The target is a DUF600 family protein from Burkholderia.

Target sequence: MNDDATERVIEFAKHVIGYMQSTFPGWSEVYVRFDAPSDVQYGVRASYATAAGIELISTMQHRGLVDGVMHIGAQLRDALANDGKKFRVALFRADSRCSYRMDYEWNDHARWNITKLGGASGLPDGLEVLEPLD

Starting binder, a 75-residue minibinder: MIKIEAEIQGKTYTLLFDPDDEDEAEAIGEDGEIDPNIEFRVYRDEDGNLIADVYIDDPDAETLKFRLDEDYNVL

A model of the two together, with the target as the first chain:
Amino acid sequence: MNDDATERVIEFAKHVIGYMQSTFPGWSEVYVRFDAPSDVQYGVRASYATAAGIELISTMQHRGLVDGVMHIGAQLRDALANDGKKFRVALFRADSRCSYRMDYEWNDHARWNITKLGGASGLPDGLEVLEPLD
Amino acid sequence: MIKIEAEIQGKTYTLLFDPDDEDEAEAIGEDGEIDPNIEFRVYRDEDGNLIADVYIDDPDAETLKFRLDEDYNVL
Repeated sequence: MNDDATERVIEFAKHVIGYMQSTFPGWSEVYVRFDAPSDVQYGVRASYATAAGIELISTMQHRGLVDGVMHIGAQLRDALANDGKKFRVALFRADSRCSYRMDYEWNDHARWNITKLGGASGLPDGLEVLEPLD
Repeated sequence: MIKIEAEIQGKTYTLLFDPDDEDEAEAIGEDGEIDPNIEFRVYRDEDGNLIADVYIDDPDAETLKFRLDEDYNVL
């Protein structure tokens, strides 16, 4: 990962973790999915864990979180562009001890969906195949 | 009044707004009814691009950002 991309991931982590610390007391883990089905369309979904379980983050009620994610995510996508190819989905995961990871999907723009519809948990789908936070 | 046709979570919406009155903005579903859970704003970013930000009052909904051309078509 080049220096510009590293700086964008650090900035992304500071934004999200800082928001969770100030806004969601008792949070233990946060999941932010930034997707780009095209070069001109972005989307954001997020959820977090507490002792009570997994909750989805209302993007309407938390516009400050989402707007920062959109801005930094777009910069990160440009920083990681290689020969005109850019990631389709970035999944950010962090815990309340400030450990974090960023994972990228370059082909499947539906990967790591975050939902509670259909009995889903609200965790990113397919999380079990990723390295655990630590 | 300006109309932006946008796909939001697999459904087609007409985002209807008045560029001279920020309070005149409605998201109309395929059934022709106003969806009160969708808010949006249209503005120019620092680079001069036309942008629509879409917020949905449903935690299970993805927020979206679209770039528009000068005729208000989603790019």

Every structure and every effect on binding described here is a computer prediction, with nothing measured.

What happens with D60->R and A61->I, both in a binder loop? D60 forms a salt bridge with target R45, hydrogen-bonds to T115 and the K116 backbone, and rests against L56 and L117. A61 only grazes target R45 and T59.

Prediction: The mutant scores below the starting design and has no reliable docked structure. Arginine may be repelled by R45, though the bulkier isoleucine could also contribute.

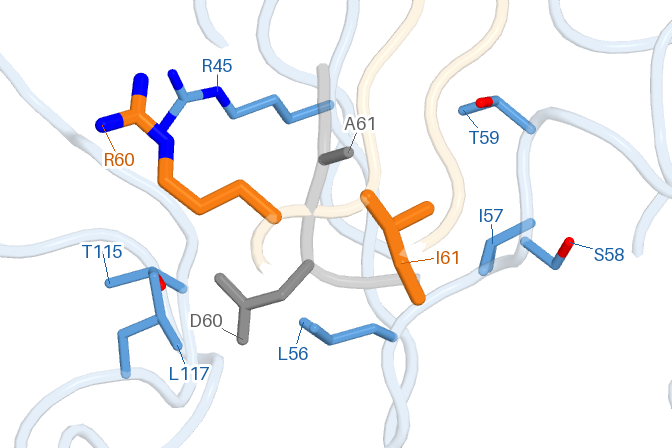
D60->R and A61->I near target R45, T59 and T115, with old side chains gray, new ones orange and target residues blue. Dashes in these pictures mark polar contacts in a single prediction; only those that persist from model to model count as bonds in the text.

Can two strand residues be shortened, with E39->D and L64->V? Binder E39 lies against target M60 and pairs with R63, while L64 skims Y42, G43 and M70.

Prediction: This pair underperforms in silico, and its placement is uncertain. Aspartate keeps the charge but may lack the reach, or valine may support its own strand less well.

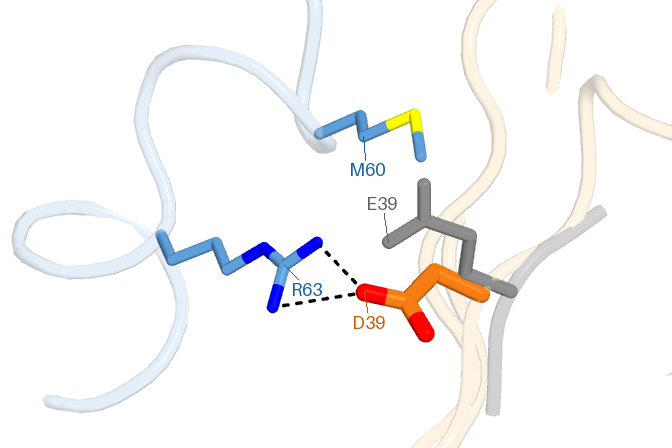
E39->D beside target M60 and R63.

What about adding acids through A61->D and L75->E? Binder A61 sits at the fringe of target R45 and T59, and the terminal L75 leans on target V40.

Prediction: The swaps are predicted to diminish binding sharply, leaving no dependable pose. Glutamate is a poor partner for valine, and aspartate may crowd an already acidic loop.

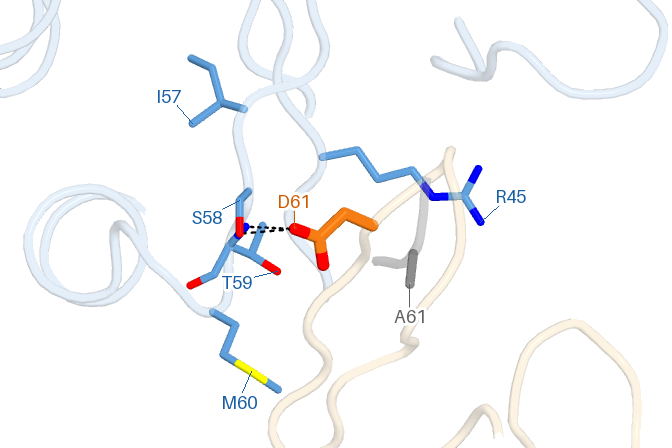
A61->D near target R45, S58 and T59.

How does the binder take D60->G with F66->E? D60 links target R45 to the loop around T115, and F66, on the binder's sixth strand, lies against target Q41.

Prediction: It scores far below the starting design, without a credible complex. Glycine cannot make the salt bridge and glutamate lacks the ring's flat surface, so either loss could matter.

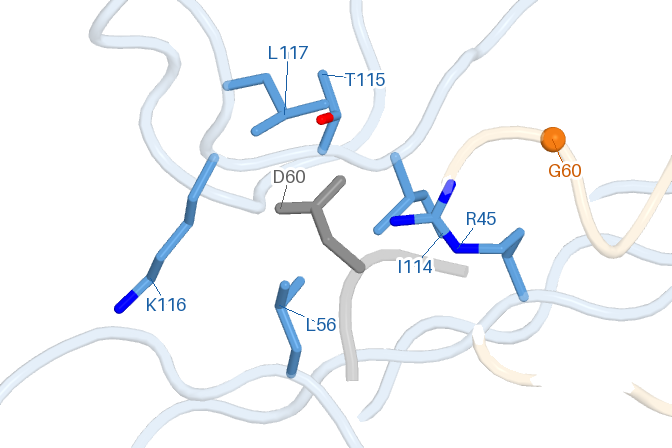
D60->G laid onto the earlier design's pose, near target R45, T115 and L117.

Suppose the sixth strand receives E62->A and L64->N? Binder E62 pairs with target R33 and runs along G43, V44 and R45, though it lies near the like-charged D35. L64 has only glancing contacts.

Prediction: The mutant underperforms badly in silico and finds no convincing position. Losing the salt bridge may outweigh any relief near D35, and asparagine tends to suit strands less than leucine does.

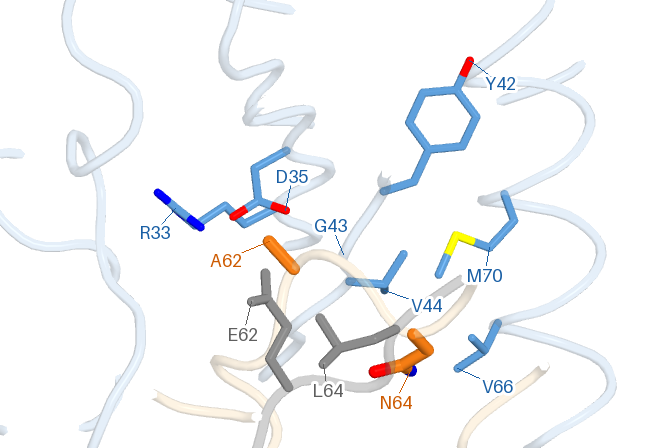
E62->A and L64->N laid onto the earlier design's pose, near target R33, D35 and Y42.

What do Y55->K and I56->M do on the fifth strand? Binder Y55 covers target M60 and R63 and hydrogen-bonds to D67. I56 just brushes target T59 and M60.

Prediction: Modelled binding falls steeply, and the docking is unreliable. Lysine could in principle pair with D67, but it probably cannot replace a broad ring against the target's helix.

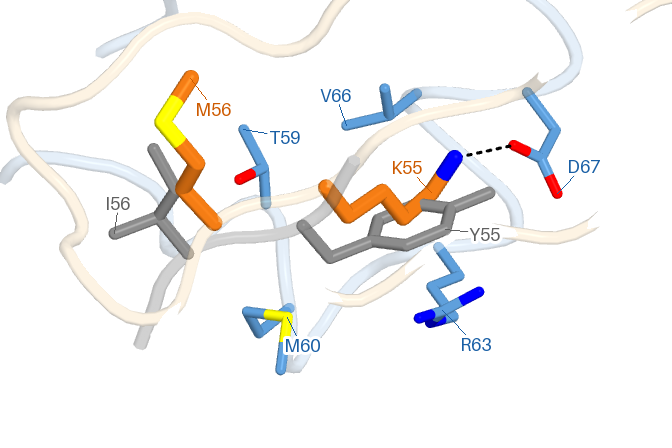
Y55->K and I56->M facing target M60, R63 and D67.

Would smaller side chains serve, as in I56->V and K65->T? I56 is marginal to the interface. Binder K65 pairs backbone to backbone with target Y42 and lays its side chain on Y42 and M70.

Prediction: This mutant scores well below the starting design, with no trustworthy pose. Threonine may be too short to cover Y42 and M70, although valine's share is unknown.

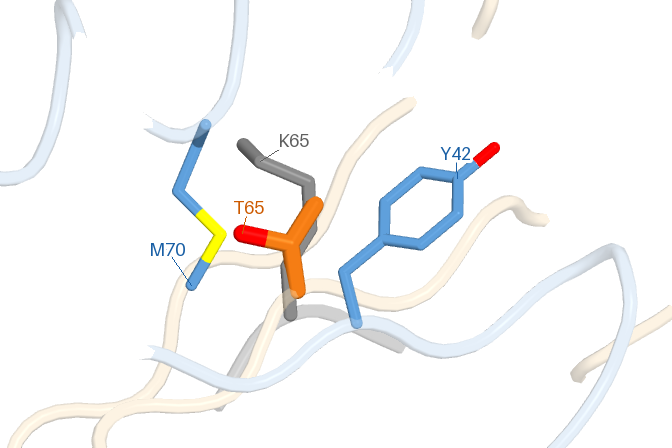
K65->T beside target Y42 and M70.

How about Y55->R with K65->A? Binder Y55 meets the target's helix at R63 and D67, while K65 spans target Y42 and M70.

Prediction: The pair underperforms in silico, and the complex is poorly defined. Arginine would bring positive charge close to R63, and alanine offers little surface for packing.

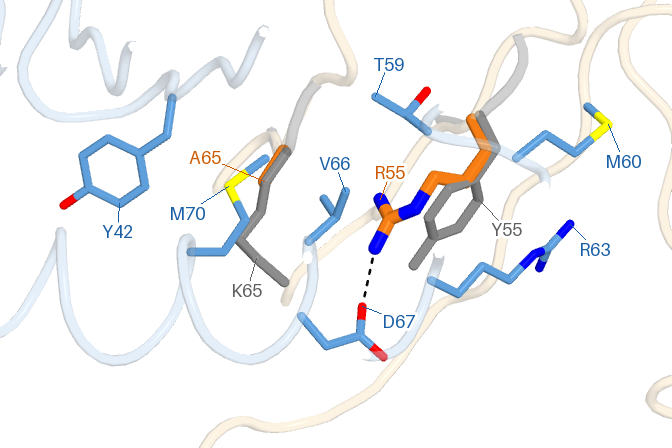
Y55->R and K65->A near target Y42, R63, D67 and M70.

What follows from T63->L and K65->Q? Binder T63 pairs its backbone with target V44 and touches V44, T59 and V66. K65 continues that strand pairing at target Y42 and also touches M70.

Prediction: The mutant scores far above the starting design and becomes the best design so far, so both swaps carry forward. The backbone bonds persist. L63 packs on target T59, V66 and now M70, while Q65 keeps the lysine's contacts. Binder Y55 gains packing on target D67, and P59 leaves target S58. Leucine plausibly suits this greasy patch, but the gain belongs to the pair.

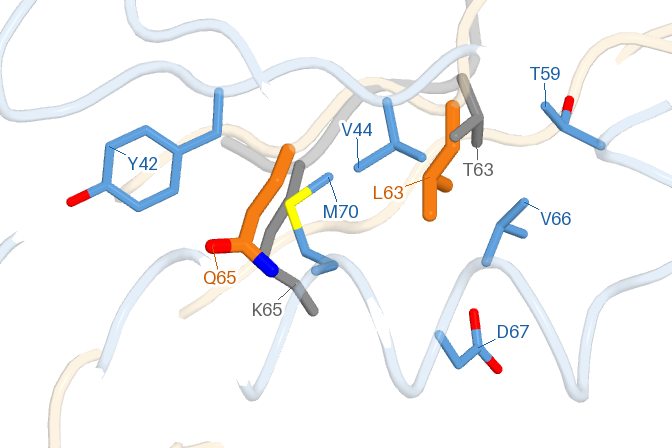
T63->L and K65->Q against target Y42, V44, V66 and M70.

On this new background, what comes of Y55->F and L64->K? Binder Y55 packs on target M60, R63 and D67, with a hydrogen bond to D67. L64 lightly touches target Y42 and M70.

Prediction: A large drop in binding is predicted. F55 lies on target T59, M60 and R63 but loses D67, and K64 makes only faint contacts. Binder R41 ends up near the like-charged target R63, and D60 loses its backbone bond to target R45. The missing hydroxyl or the new charge could be responsible.

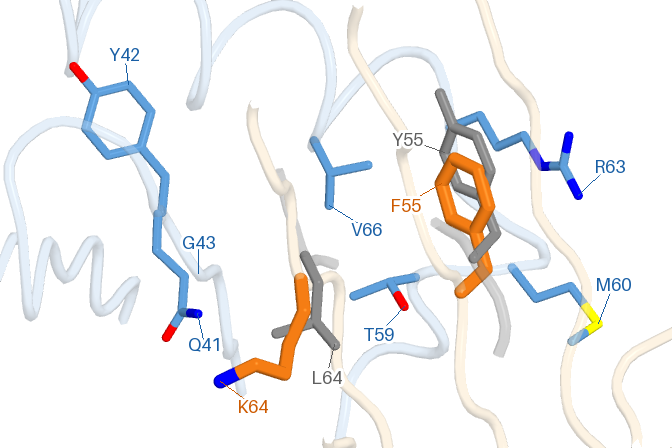
Y55->F and L64->K near target Y42, M60 and R63.

And if Y55->F is paired with L63->A? Binder Y55 supplies the hydrogen bond to target D67, and L63 covers target T59, V66 and M70.

Prediction: This mutant scores about level with the best design so far, which is retained. F55 packs on target M60, R63 and V66. A63 keeps the backbone pairing and touches T59 and V66, but not M70. Neither the hydroxyl nor leucine's bulk seems essential, which points toward L64->K as the trouble in the previous mutant.

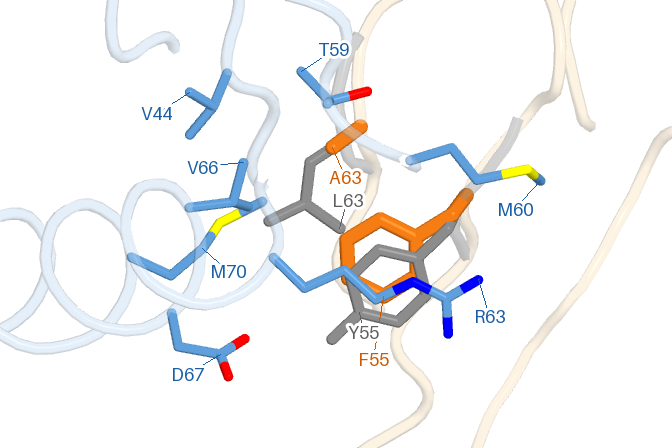
L63->A and Y55->F near target V44, R63, V66 and M70.

Where do Y55->Q and P59->V lead? Binder Y55 lies across target M60, R63 and D67, and the loop residue P59 rests on target L56.

Prediction: They score far below the best design so far, with no secure placement. Glutamine can hydrogen-bond but has no ring, which fits a preference for an aromatic at 55. Valine may also reshape the loop.

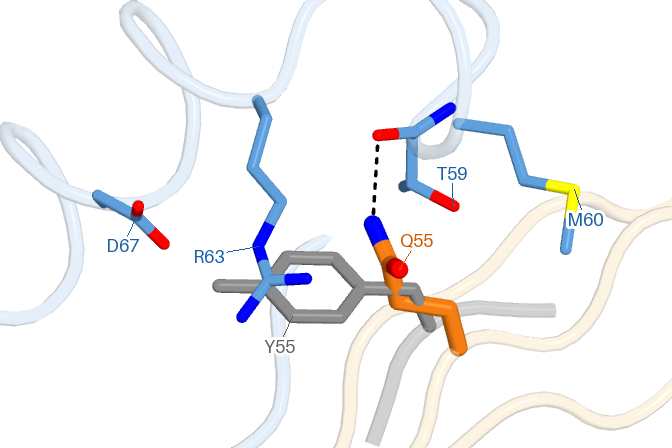
Y55->Q facing target M60, R63 and D67.

How do adjacent leucines fare, through Q65->L and F66->L? Binder Q65 contacts target Y42 and M70, and F66 contacts target Q41.

Prediction: The mutant underperforms severely in silico, and no pose is well supported. Position 65 may prefer a long, polar-tipped side chain, or position 66 may need its ring.

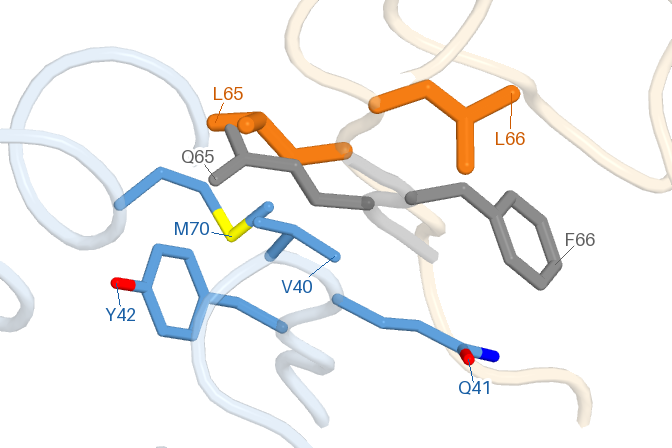
Q65->L and F66->L along target V40, Q41, Y42 and M70.

What is the effect of D60->Y with F66->Q? Binder D60 still pairs with target R45 and bonds to T115 and K116, while F66 covers target Q41.

Prediction: Computed binding is greatly diminished, and the docking is doubtful. Tyrosine is uncharged and may be too large for the aspartate's niche. Every replacement of D60 or F66 has scored lower, though always alongside another swap.

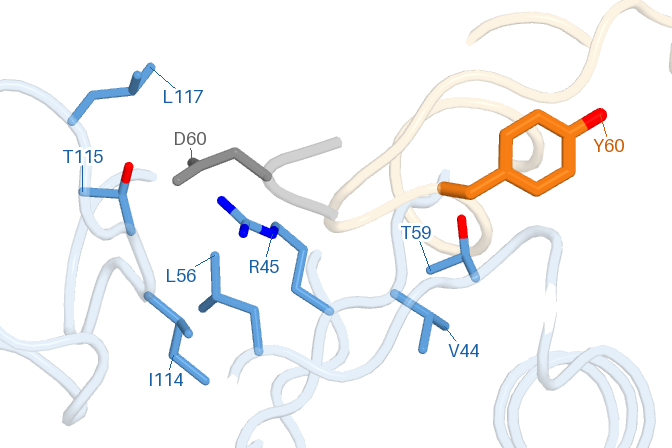
D60->Y laid onto the earlier design's pose, near target R45, L56 and T115.

What changes with E46->N and I56->F? Binder E46, in a loop, touches target H71, and I56 makes slight contact with target T59 and M60.

Prediction: This pair scores below the best design so far. N46 has no stable partner, while the F56 backbone hydrogen-bonds to target S58, T59 and M60. Binder Y55 also gains packing on target T59 and V66. These added contacts do not explain the decline.

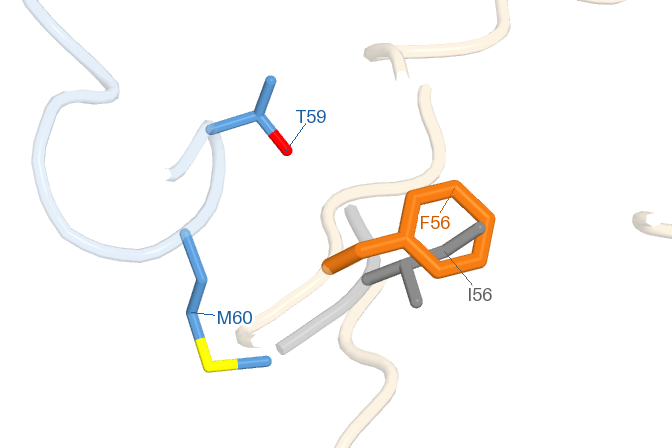
I56->F beside target T59 and M60.

How does neutralizing two acids, with E39->L and E46->Q, play out? Binder E39 packs on target M60 and forms a salt bridge with R63, and E46 meets target H71.

Prediction: The mutant underperforms by a wide margin in silico. L39 only skims M60 and R63, and Q46 hardly reaches target H71 and Q75. Weaker packing on M60 may contribute, as may the lost charges.

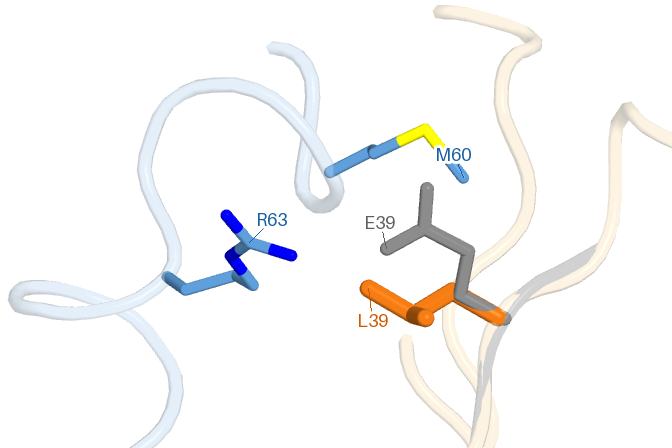
E39->L near target M60 and R63.

What if the same positions take E39->K and E46->D? The glutamates being replaced contact target M60 and R63 from position 39, and target H71 from position 46.

Prediction: The swaps are predicted to boost binding, and both carry forward in the new best design so far. K39 keeps the M60 packing without the salt bridge, and D46 has no lasting target contact. Binder Y55 shifts from target M60 onto T59 and V66, the I56 backbone bonds to target T59, and D60 loses some contacts. The reason for the gain is unclear, but the R63 salt bridge appears dispensable.

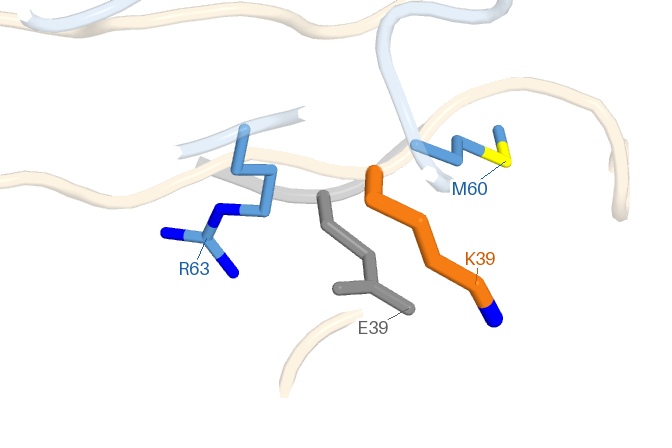
E39->K beside target M60 and R63.

What results from reversing one of those swaps, K39->E, together with P59->E? Binder K39 rests on target M60, and P59 now only brushes target L117.

Prediction: The mutant outperforms the best design so far in silico, and both swaps are kept. E39 regains the salt bridge with target R63. E59 packs on target K116 and L117, and its backbone hydrogen-bonds to them and to T115, while binder D60 gives up its bond to K116. Unlike proline, glutamate has a backbone NH and more freedom to fit this loop, which may help, though the swaps' effects cannot be separated.

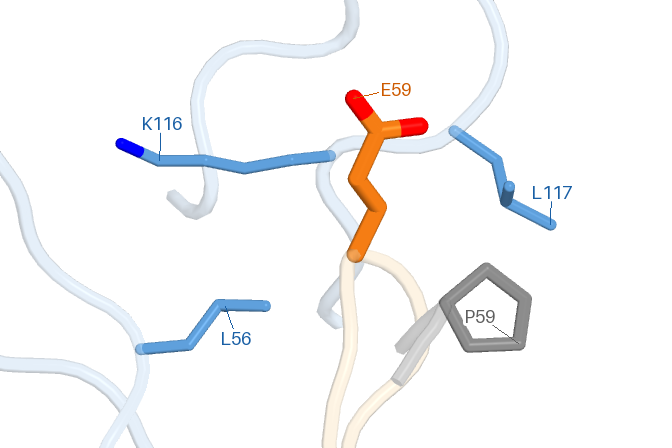
P59->E near target L56, K116 and L117.

That mutant is the best design overall. It carries E46->D, P59->E, T63->L and K65->Q, scores far above the starting design, and has a confidently predicted interface.

Final sequence: MIKIEAEIQGKTYTLLFDPDDEDEAEAIGEDGEIDPNIEFRVYRDDDGNLIADVYIDDEDAELLQFRLDEDYNVL

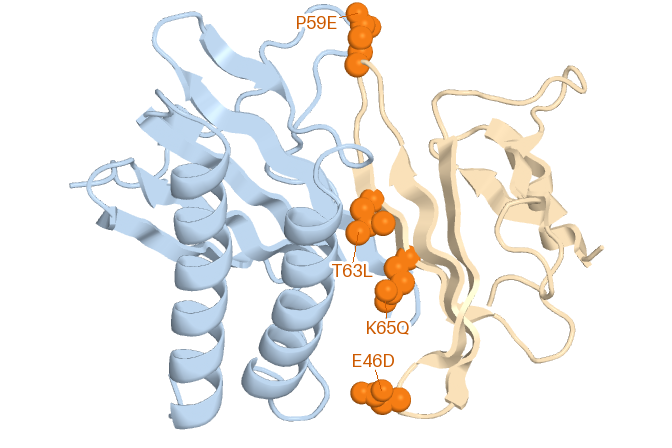
The final complex, with the target pale blue, the binder pale orange and side chains that differ from the start as orange spheres.

What does this target want from a binder? The predictions favor an edge strand whose backbone at 63, 65 and 67 pairs with target V44, Y42 and V40. Along it, they favor a nonpolar residue at 63 facing target V66, leucine at 64, glutamine at 65 over target Y42 and M70, and phenylalanine at 66 against target Q41.

Against the target's helix, they favor an aromatic ring at binder position 55, with a long, charged side chain at 39 packing on target M60. In the final model, binder R41 also pairs with target D67, and L75 covers target V40. Acids at binder 60 and 62 meet target R45, while glutamate at 59 fits along the target's T115 to L117 loop.

The predictions argue against removing those acids, giving up the rings at 55 and 66, shortening 65 or making 64 polar. Because every mutant carried two swaps, each of these preferences remains an inference.